Scientist: The surface this nanobody covers on HypD, a hydrogenase maturation factor from Rhodobacter capsulatus, is mostly helical, with some strand and loop.

The target is: MKFASEFRDPALAKGLLAEIARLADQIGATAEKPVHIMEICGGHTHSIFRYGLDKLIHPGIEFIHGPGCPVCVLPRARVDECIEIAGRPEVIFCTFGDAMRVPGSKLSLMQAKAAGADIRMVYSPLDALELARRNPGREVVFFGLGFETTTPSTALAIQQAAREGLANFSVFCNHITVPEPIRALLDDPYMRLDGFIGPGHVSMVIGIHPYDFIAEDYGKPLVVAGFEPTDLLQSVLMVLRQISQGRAAIENQYARVVPEHGNRVSLAAIADVYERRPSFEWRGLGEIDASGLRIRAAYRAHDAEEKFGVGYAGQRAAVEEAEGCACGAVMTGRMKPVACAQFGKGCTPEMPLGALMVSSEGACAAYWQYGGARAAE

The starting binder is: QVQLQESGGGLVQPGGSLRLSCAASGFKFSDYGMSWVRQAPGEGREWVSSISYRGSKTYYADSVKGRFTIARDNVKNTLYLLMDSLKSDDTAVYYCAKDFWSTWEGPFDYWGQGTQVTVSS

Predicted complex (target, then binder):
């Protein structure tokens, strides 16, 4: 990874760490009584561990790894439904590579592919749309997975398929939104969250104001942050400054990239193609109101749930989490990955028991990759 | 099911006042921004006013600023538009619109059926 020389300014980083320590001491934050800051986005989780920021920062600051990794929150039942669709001989099932290893009830998509299902890794919904054009005798299904960063491109593909009359393209929609799980976590009386590092890439789409309820209703600061170490350190400092001042507001540290009001074209595409589901299941978190998206009736011809009678259009079976998996506790900050009995034993990146071990942005995968090397320094 | 039902329209003389209401159901009203949008005969939709989910932020089109007041009652799940100093140019069907997000800026994912406001002498 190439960086501008300013990215590696040790004097700036030392100054930020010193001011963070001063404010943490002023607040009375200690290792025994820490300030809990949740980073929502998996990209922030990855950056924190890669650069060891959790070890460099004042011991009174504790990072809580949030639910901002779409692979990490993918329910086992949704994986099973993907496999049911993909097992049909007429179907070409298209997915991002990260989803292929997520465990279902019996198989992952990768295992289903090895068993003969026509499952193809794609890099955008447009790749799947092109497959549908080239294969008019097949049903091409794209797995719509991700937060607001990816939701617009899937919406554009659906709109294009509708304009072309491309009847053999559909989407199995598992798109979800960032604000709703944060509200659910804040409503949990077990959770102690003092502040937030808001997602950078999602906020490019939705802007900063969808987070206003966090400050206004819950009294918690949120800072939308960039991904460089100094962006994260500055954002932590901004959170601590709000806490020390007894105020809560939504601030934009990443204003060089994140527009205050988001991307109006992307937002219009989302509203045209999708509506909110009344409730939606999140792996490790349960049902969260209004947190999932479904394809509107106007685009029903492109809705794989409706076309194949699967998922919310079919009869959903209850699917329990794998025995011994603590993903819910890790994701909610109740447990560190290394405290999980399965970590490094029954659950590894090679043989993941839970979704948090699959994606490099998942907390368990990040601890596996970076935890020991950072400690050895 | 999300439902938005406007009421309170009618015929009024120039300079008169009306109060529009929008009853909301099928979603958690207090989580979303709300807007009024109007459509005059033979014209496109024109944004009129918006209010954030708590009612703490309000916004108005230049054409209505100072004359119209948007308000919400999150206990009654009702959006209001208080219209004063009405002009013939205000003649339109007035729609209640739900913001997709907790803000006020759109895009809007649900619309009411509208209520007619006619300002004539």
């Amino acid at each position: 990874m190439k960086f501008a020389s300013e990215f590696r300014d040790p004097a700036l980083a030392k100054g930020l760490l010193a001011e963070i320590a001063r404010l943490a001491d002023q607040i009375g934050a200690t290792a025994e009584k820490p300030v809990h800051i949740m980073e929502i986005c998996g990209g922030h989780t990855h950056s924190i561990f890669r650069y060891g920021l959790d070890k460099l920062i004042h011991p009174g600051i504790e990072f809580i790894h949030g639910p901002g990794c779409p692979v990490c929150v993918l329910p086992r039942a949704r994986v099973d439904e993907c496999i049911e669709i993909a097992g049909r001989p007429e179907v070409i099932f298209c997915t991002f590579g990260d989803a292929m290893r997520v465990p279902g009830s019996k198989l992952s998509l990768m295992q289903a592919k090895a068993a003969g299902a026509d499952i193809r890794m794609v890099y955008s919904p447009l790749d799947a749309l092109e497959l549908a054009r080239r294969n008019p005798g097949r049903e091409v299904v794209f797995f719509g997975l991700g937060f607001e960063t990816t939701t617009p491109s899937t919406a554009l593909a659906i709109q294009q398929a509708a304009r072309e009359g491309l009847a053999n393209f559909s989407v199995f929609c598992n798109h979800i939104t960032v604000p709703e799980p944060i509200r659910a976590l804040l409503d949990d009386p077990y959770m102690r969250l003092d502040g937030f590092i808001g997602p950078g890439h999602v906020s490019m789409v939705i802007g900063i104001h969808p987070y206003d309820f966090i400050a206004e209703d819950y009294g918690k600061p949120l800072v939308v942050a960039g991904f460089e170490p100094t962006d994260l350190l500055q954002s932590v400092l901004m959170v601590l400054r709000q806490i020390s001042q007894g105020r809560a507001a939504i601030e934009n540290q990443y204003a060089r990239v994140v527009p205050e009001h988001g991307n109006r074209v992307s937002l219009a595409a989302i509203a045209d193609v999708y509506e909110r589901r009344p409730s939606f299941e999140w792996r490790g978190l349960g049902e969260i109101d209004a947190s999932g998206l479904r394809i509107r009736a106007a685009y029903r011809a492109h809705d794989a749930e409706e076309k194949f009678g699967v998922g919310y259009a079919g009869q959903r079976a209850a699917v329990e989490e794998a025995e011994g998996c603590a993903c819910g506790a890790v994701m909610t900050g109740r447990m560190k990955p290394v405290a999980c009995a399965q970590f490094g034993k029954g659950c590894t990146p090679e043989m993941p028991l839970g979704a948090l071990m699959v994606s490099s942005e998942g907390a368990c995968a990040a601890y596996w990759q970076y935890g020991g090397a950072r400690a050895a320094e | 099911q999300v439902q938005l039902q406007e009421s309170g329209g009618g015929l009024v003389q120039p300079g008169g006042s009306l109060r529009l209401s929008c009853a909301a159901s099928g979603f958690k009203f207090s989580d979303y921004g709300m807007s009024w949008v109007r459509q005059a005969p033979g014209e496109g939709r024109e944004w009129v006013s918006s209010i954030s989910y708590r009612g703490s932020k309000t916004y108005y089109a230049d054409s209505v600023k100072g004359r119209f007041t948007i308000a919400r009652d999150n206990v009654k799940n009702t959006l209001y538009l208080l219209m004063d100093s009405l002009k013939s140019d205000d003649t339109a069907v007035y729609y209640c619109a739900k913001d997709f997000w907790s803000t006020w800026e759109g895009p809007f994912d649900y619309w009411g059926q509208g209520t007619q406001v006619t300002v004539s002498s």

Colleague: All structures and outcomes here are computed predictions, not measurements. Numbering is sequential along each chain, without an antibody scheme.

Scientist: In the binder, do alanine in place of Gly33 and tyrosine in place of Trp101 improve or spoil binding?

Colleague: They improve predicted binding, making this variant the running best. In CDR3, Trp101 rests against target Glu148, Ile206 and Leu267. Tyrosine keeps those contacts, adds target Thr177 and Ile270, and hydrogen-bonds to Glu148. A ring with a hydroxyl plausibly suits this greasy patch with its acidic neighbor. Position 33, in CDR1, makes no lasting contact, but either swap could contribute.

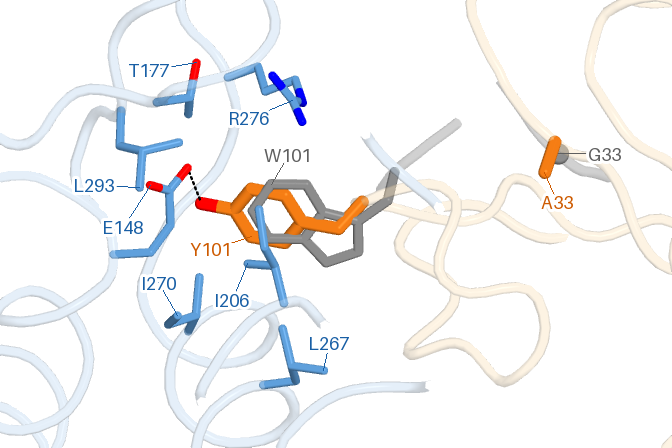
Tyrosine in place of Trp101 and alanine in place of Gly33, old side chains gray and new orange, with target residues including Glu148, Ile206 and Leu267 in blue. Dashes in these pictures mark polar contacts in a single prediction; the text follows the consensus of the predictions, so the two can differ.

Scientist: Assume glycine in place of Ala33 and proline in place of Thr103. Is binding predicted to drop?

Colleague: No, it's predicted to stay level, so the running best stands. Proline lacks a backbone NH and only grazes target His261, to which Thr103 makes a backbone hydrogen bond. Binder Tyr53 gains hydrogen bonds to target Glu216 and Asp217, perhaps compensating.

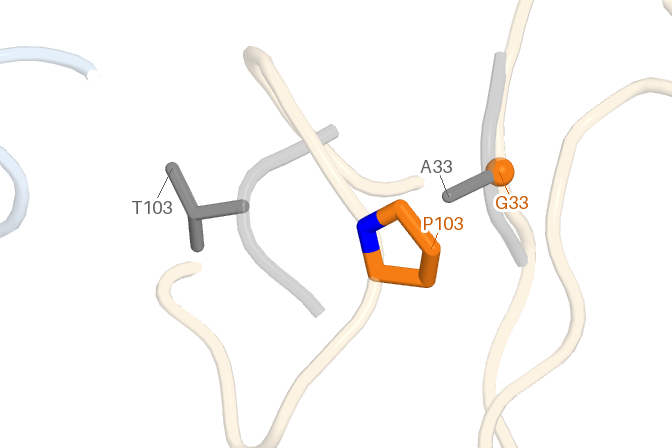
Proline in place of Thr103 and glycine in place of Ala33, with the old binder overlaid on the new pose and no target residue near enough to draw.

Scientist: Does glycine in place of Ala33, with asparagine in place of Ser102, weaken or strengthen the association?

Colleague: It strengthens it slightly in the prediction, and both swaps carry forward. Either residue at 102 merely brushes target His209 and Pro210, which explains little. Elsewhere, binder Asp109 and Tyr110 gain hydrogen bonds to target Arg296 and Glu275, respectively, which may help.

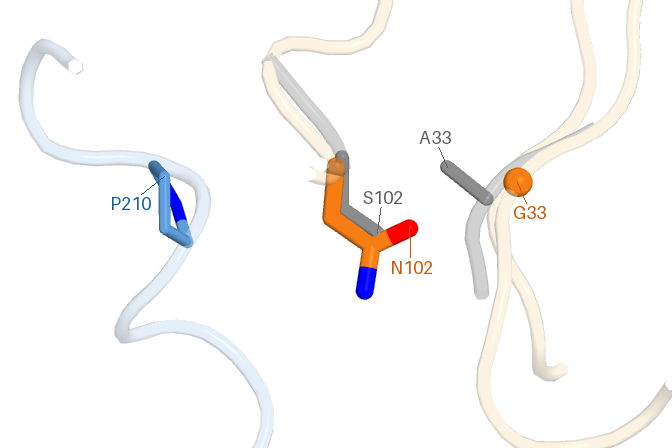
Asparagine in place of Ser102 and glycine in place of Ala33, with target Pro210.

Scientist: Would a variant with glycine in place of Ser56 and serine in place of Asn102 outcompete the running best?

Colleague: No, it's predicted to lose by a wide margin. Position 56, in CDR2, gives up a light touch on target Glu216, position 102 loses its faint contacts, and binder Trp104 loses its hydrogen bond and packing with target Asp212. Glycine may loosen CDR2, though this pair doesn't isolate it.

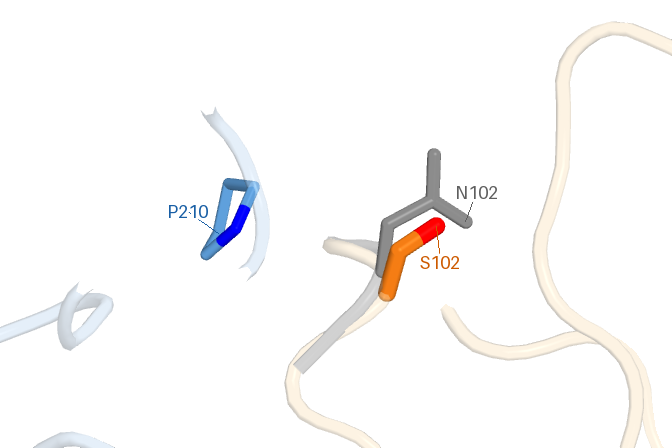
Serine in place of Asn102, with target Pro210.

Scientist: Is it fair to say that serine in place of Asn102, with asparagine in place of Gly106, outperforms the running best?

Colleague: No, its modelled binding is slightly worse. Gly106 skims target Leu267, and asparagine adds only a glancing contact with target Arg264. Binder Thr103 loses its bond to target His261, and Trp104 its packing on target His209, so CDR3 may settle less comfortably.

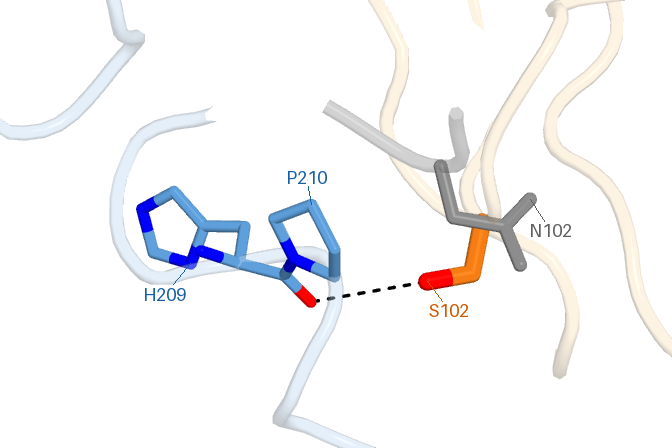
Serine in place of Asn102, with target His209 and Pro210.

Scientist: Should I worry that threonine in place of Lys28, with serine in place of Asn102, might wreck binding?

Colleague: No, predicted binding is about unchanged, and neither swap is kept. Position 28, in CDR1, has no stable target contact either way. Position 102 stays marginal, with serine also brushing target Phe213.

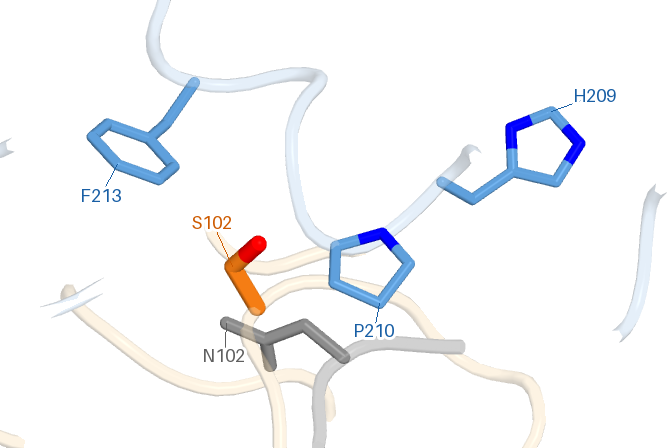
Serine in place of Asn102, with target His209, Pro210 and Phe213.

Scientist: Do serine in place of Asn102 and leucine in place of Glu105 tend to improve or spoil binding?

Colleague: Neither, by prediction, so the running best holds. Glu105 forms a salt bridge with target Arg264 and a hydrogen bond with target His261. Leucine forfeits both but still lies against His261, and its backbone bonds to Arg264. That suggests the charge is dispensable.

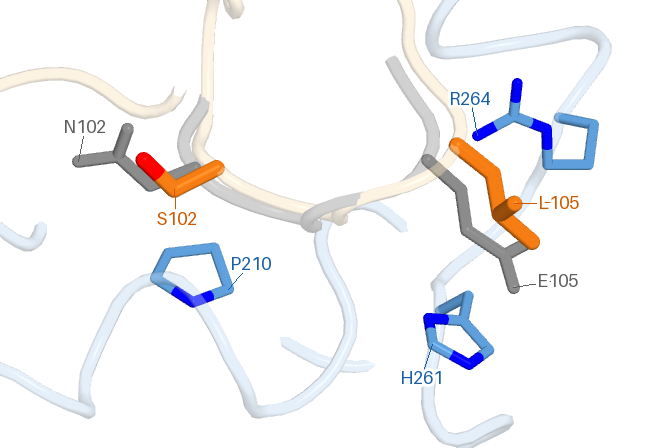
Leucine in place of Glu105 and serine in place of Asn102, with target Pro210, His261 and Arg264.

Scientist: Suppose we have serine in place of Asn102 and serine in place of Thr103. Is binding expected to drop?

Colleague: No, it's expected to rise, and this becomes the running best. Where asparagine only grazes, Ser102 hydrogen-bonds to the backbone of target Pro210. Position 103 trades its backbone bond to target His261 for packing against target His209. Two small side chains may seat the loop better here, though neither earns the credit alone.

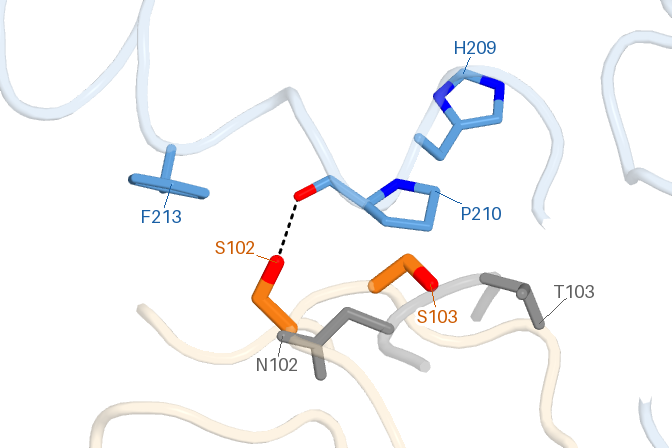
Serines in place of Asn102 and Thr103, the old binder overlaid, with target His209, Pro210 and Phe213.

Scientist: Does tyrosine in place of Ser50, with threonine in place of Ser103, weaken or strengthen the association?

Colleague: It weakens the computed association and is dropped. Thr103 returns from target His209 to His261, binder Tyr101 shifts off target Pro179 and Pro210, and binder Lys57 loses its salt bridge with target Asp212. Neither residue at CDR2 position 50 engages the target, so any harm from tyrosine's bulk is probably indirect.

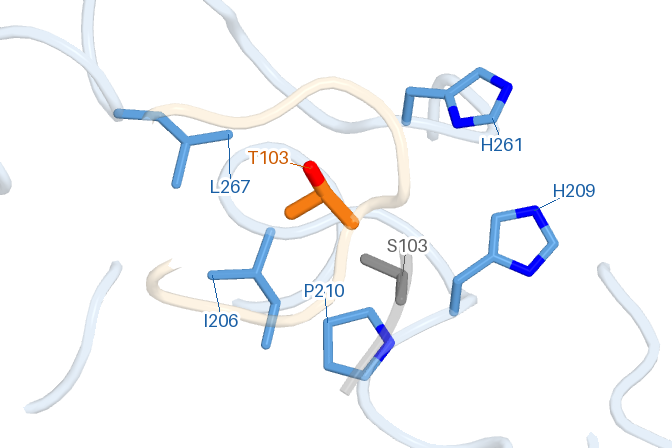
Threonine in place of Ser103, the old binder overlaid, with target residues including His209, Pro210 and His261.

Scientist: Would glycine in place of Ser35, with phenylalanine in place of Val37, outcompete the running best?

Colleague: Yes, the prediction is that it would, and both swaps carry forward. Neither CDR1 position 35 nor framework position 37 holds a target contact before or after, and binder Phe100 loses its packing on target Ala271. The contacts don't explain the gain; repacking within the nanobody is one possibility.

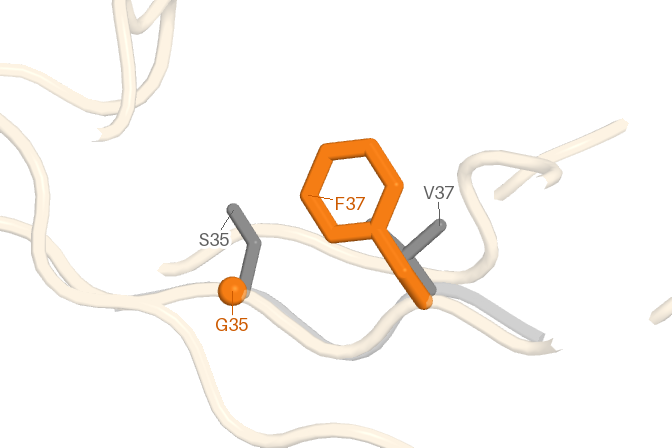
Glycine in place of Ser35 and phenylalanine in place of Val37, with no target residue near enough to draw.

Scientist: Is it fair to say that threonine in place of Ser103, alone, outperforms the running best?

Colleague: No, predicted binding is on par, so serine stays. Both rest against target His209, and threonine also reaches target Pro210. The extra methyl group seems to matter little in this setting.

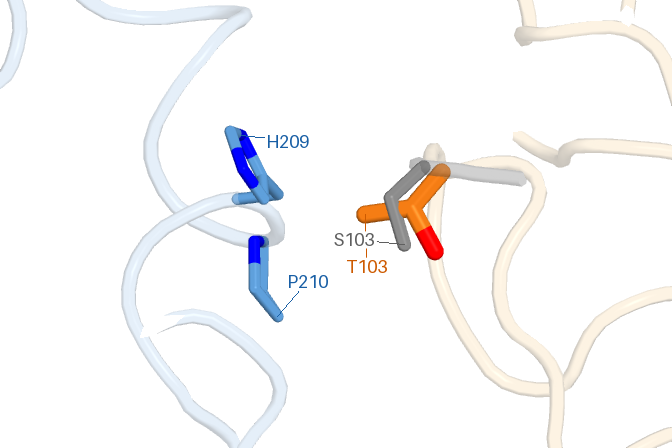
Threonine in place of Ser103, with target His209 and Pro210.

Scientist: Should I worry about serine in place of Gly35, valine in place of Phe37 and aspartate in place of Ser103?

Colleague: Yes, binding is predicted to worsen, so the variant is set aside. Asp103 keeps the contact with target His209 and hydrogen-bonds to target His261, while binder Glu105 loses its own bond there. The other swaps make no lasting contact but undo a favorable pair, so aspartate may not be to blame.

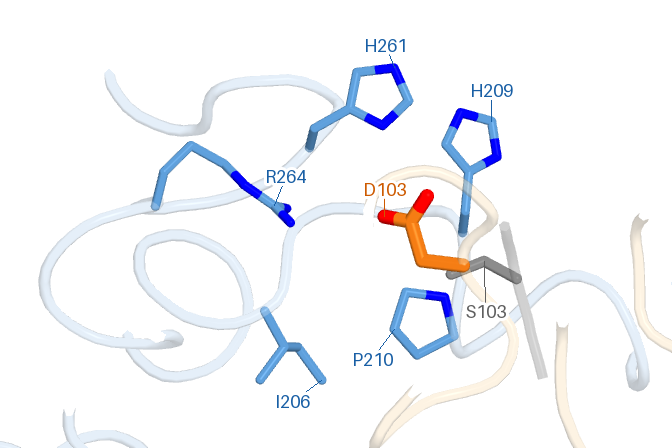
Aspartate in place of Ser103, with target residues including His209, His261 and Arg264.

Scientist: Does methionine in place of Phe100 tend to improve or spoil binding?

Colleague: It seems to do neither in the prediction, and phenylalanine stays. Methionine keeps this CDR3 position's packing against target Ile270 and Leu293 and its backbone bond to target Arg276, losing only the packing on that arginine. A flexible hydrophobic chain apparently serves about as well as a ring.

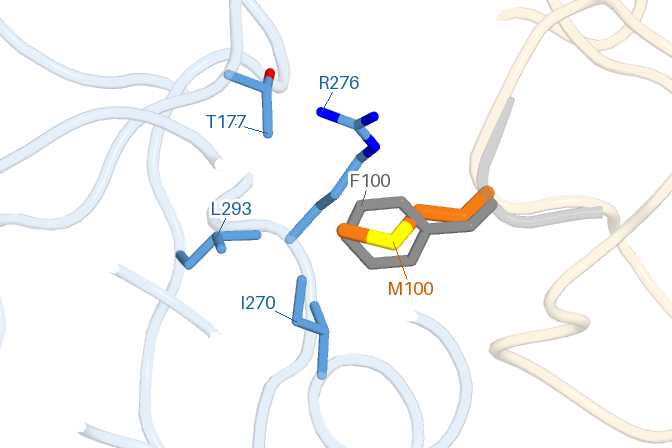
Methionine in place of Phe100, with target Thr177, Ile270, Arg276 and Leu293.

Scientist: Assume histidine in place of Gly35, valine in place of Phe37 and threonine in place of Ser103. Is binding predicted to drop?

Colleague: Yes, it's predicted to drop steeply, and nothing is kept. Position 103 moves from target His209 to His261 and Leu267, and binder Lys57 loses its salt bridge with target Asp212. Since threonine alone is neutral, suspicion falls on positions 35 and 37, although neither engages the target. Histidine may crowd the nanobody's own packing.

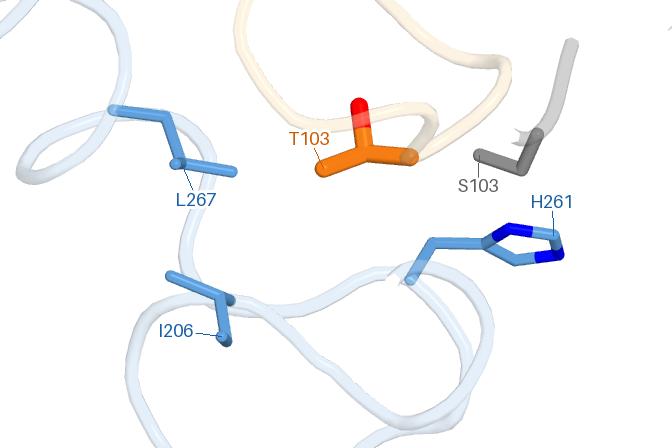
Threonine in place of Ser103, the old binder overlaid, with target Ile206, His261 and Leu267.

Scientist: Which design is best overall?

Colleague: The one differing from the start by Gly35, Phe37, Tyr101 and Ser103. Its predicted binding is far better, and its interface is confidently modelled.

Its sequence is: QVQLQESGGGLVQPGGSLRLSCAASGFKFSDYGMGWFRQAPGEGREWVSSISYRGSKTYYADSVKGRFTIARDNVKNTLYLLMDSLKSDDTAVYYCAKDFYSSWEGPFDYWGQGTQVTVSS

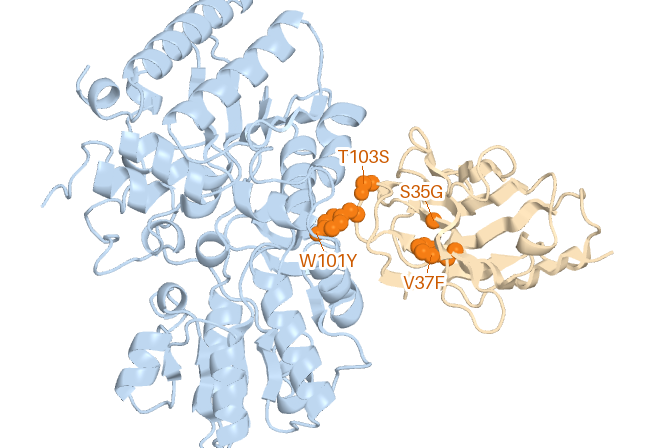
The final complex, target pale blue and binder pale orange, with side chains that differ from the start as orange spheres.

Scientist: So what does this target want from a binder?

Colleague: In CDR3, the predictions favor a hydrophobic residue at 100 against target Ile270 and Leu293, and tyrosine at 101 lying on target Ile206 and bonding to Glu148. Small polar residues at 102 and 103 fit beside target Pro210 and His209, while the charge at binder position 105 looks optional. In CDR2, binder Tyr53, Arg54 and Lys57 meet the acidic stretch of target Asp212, Glu216 and Asp217 with hydrogen bonds and positive charge, though no swap tests them.

Behind the interface, the predictions favor binder Gly35 and Phe37 together. They lean against histidine at 35, tyrosine at 50, glycine at 56 and, mildly, asparagine at 106, although each appears only alongside other swaps.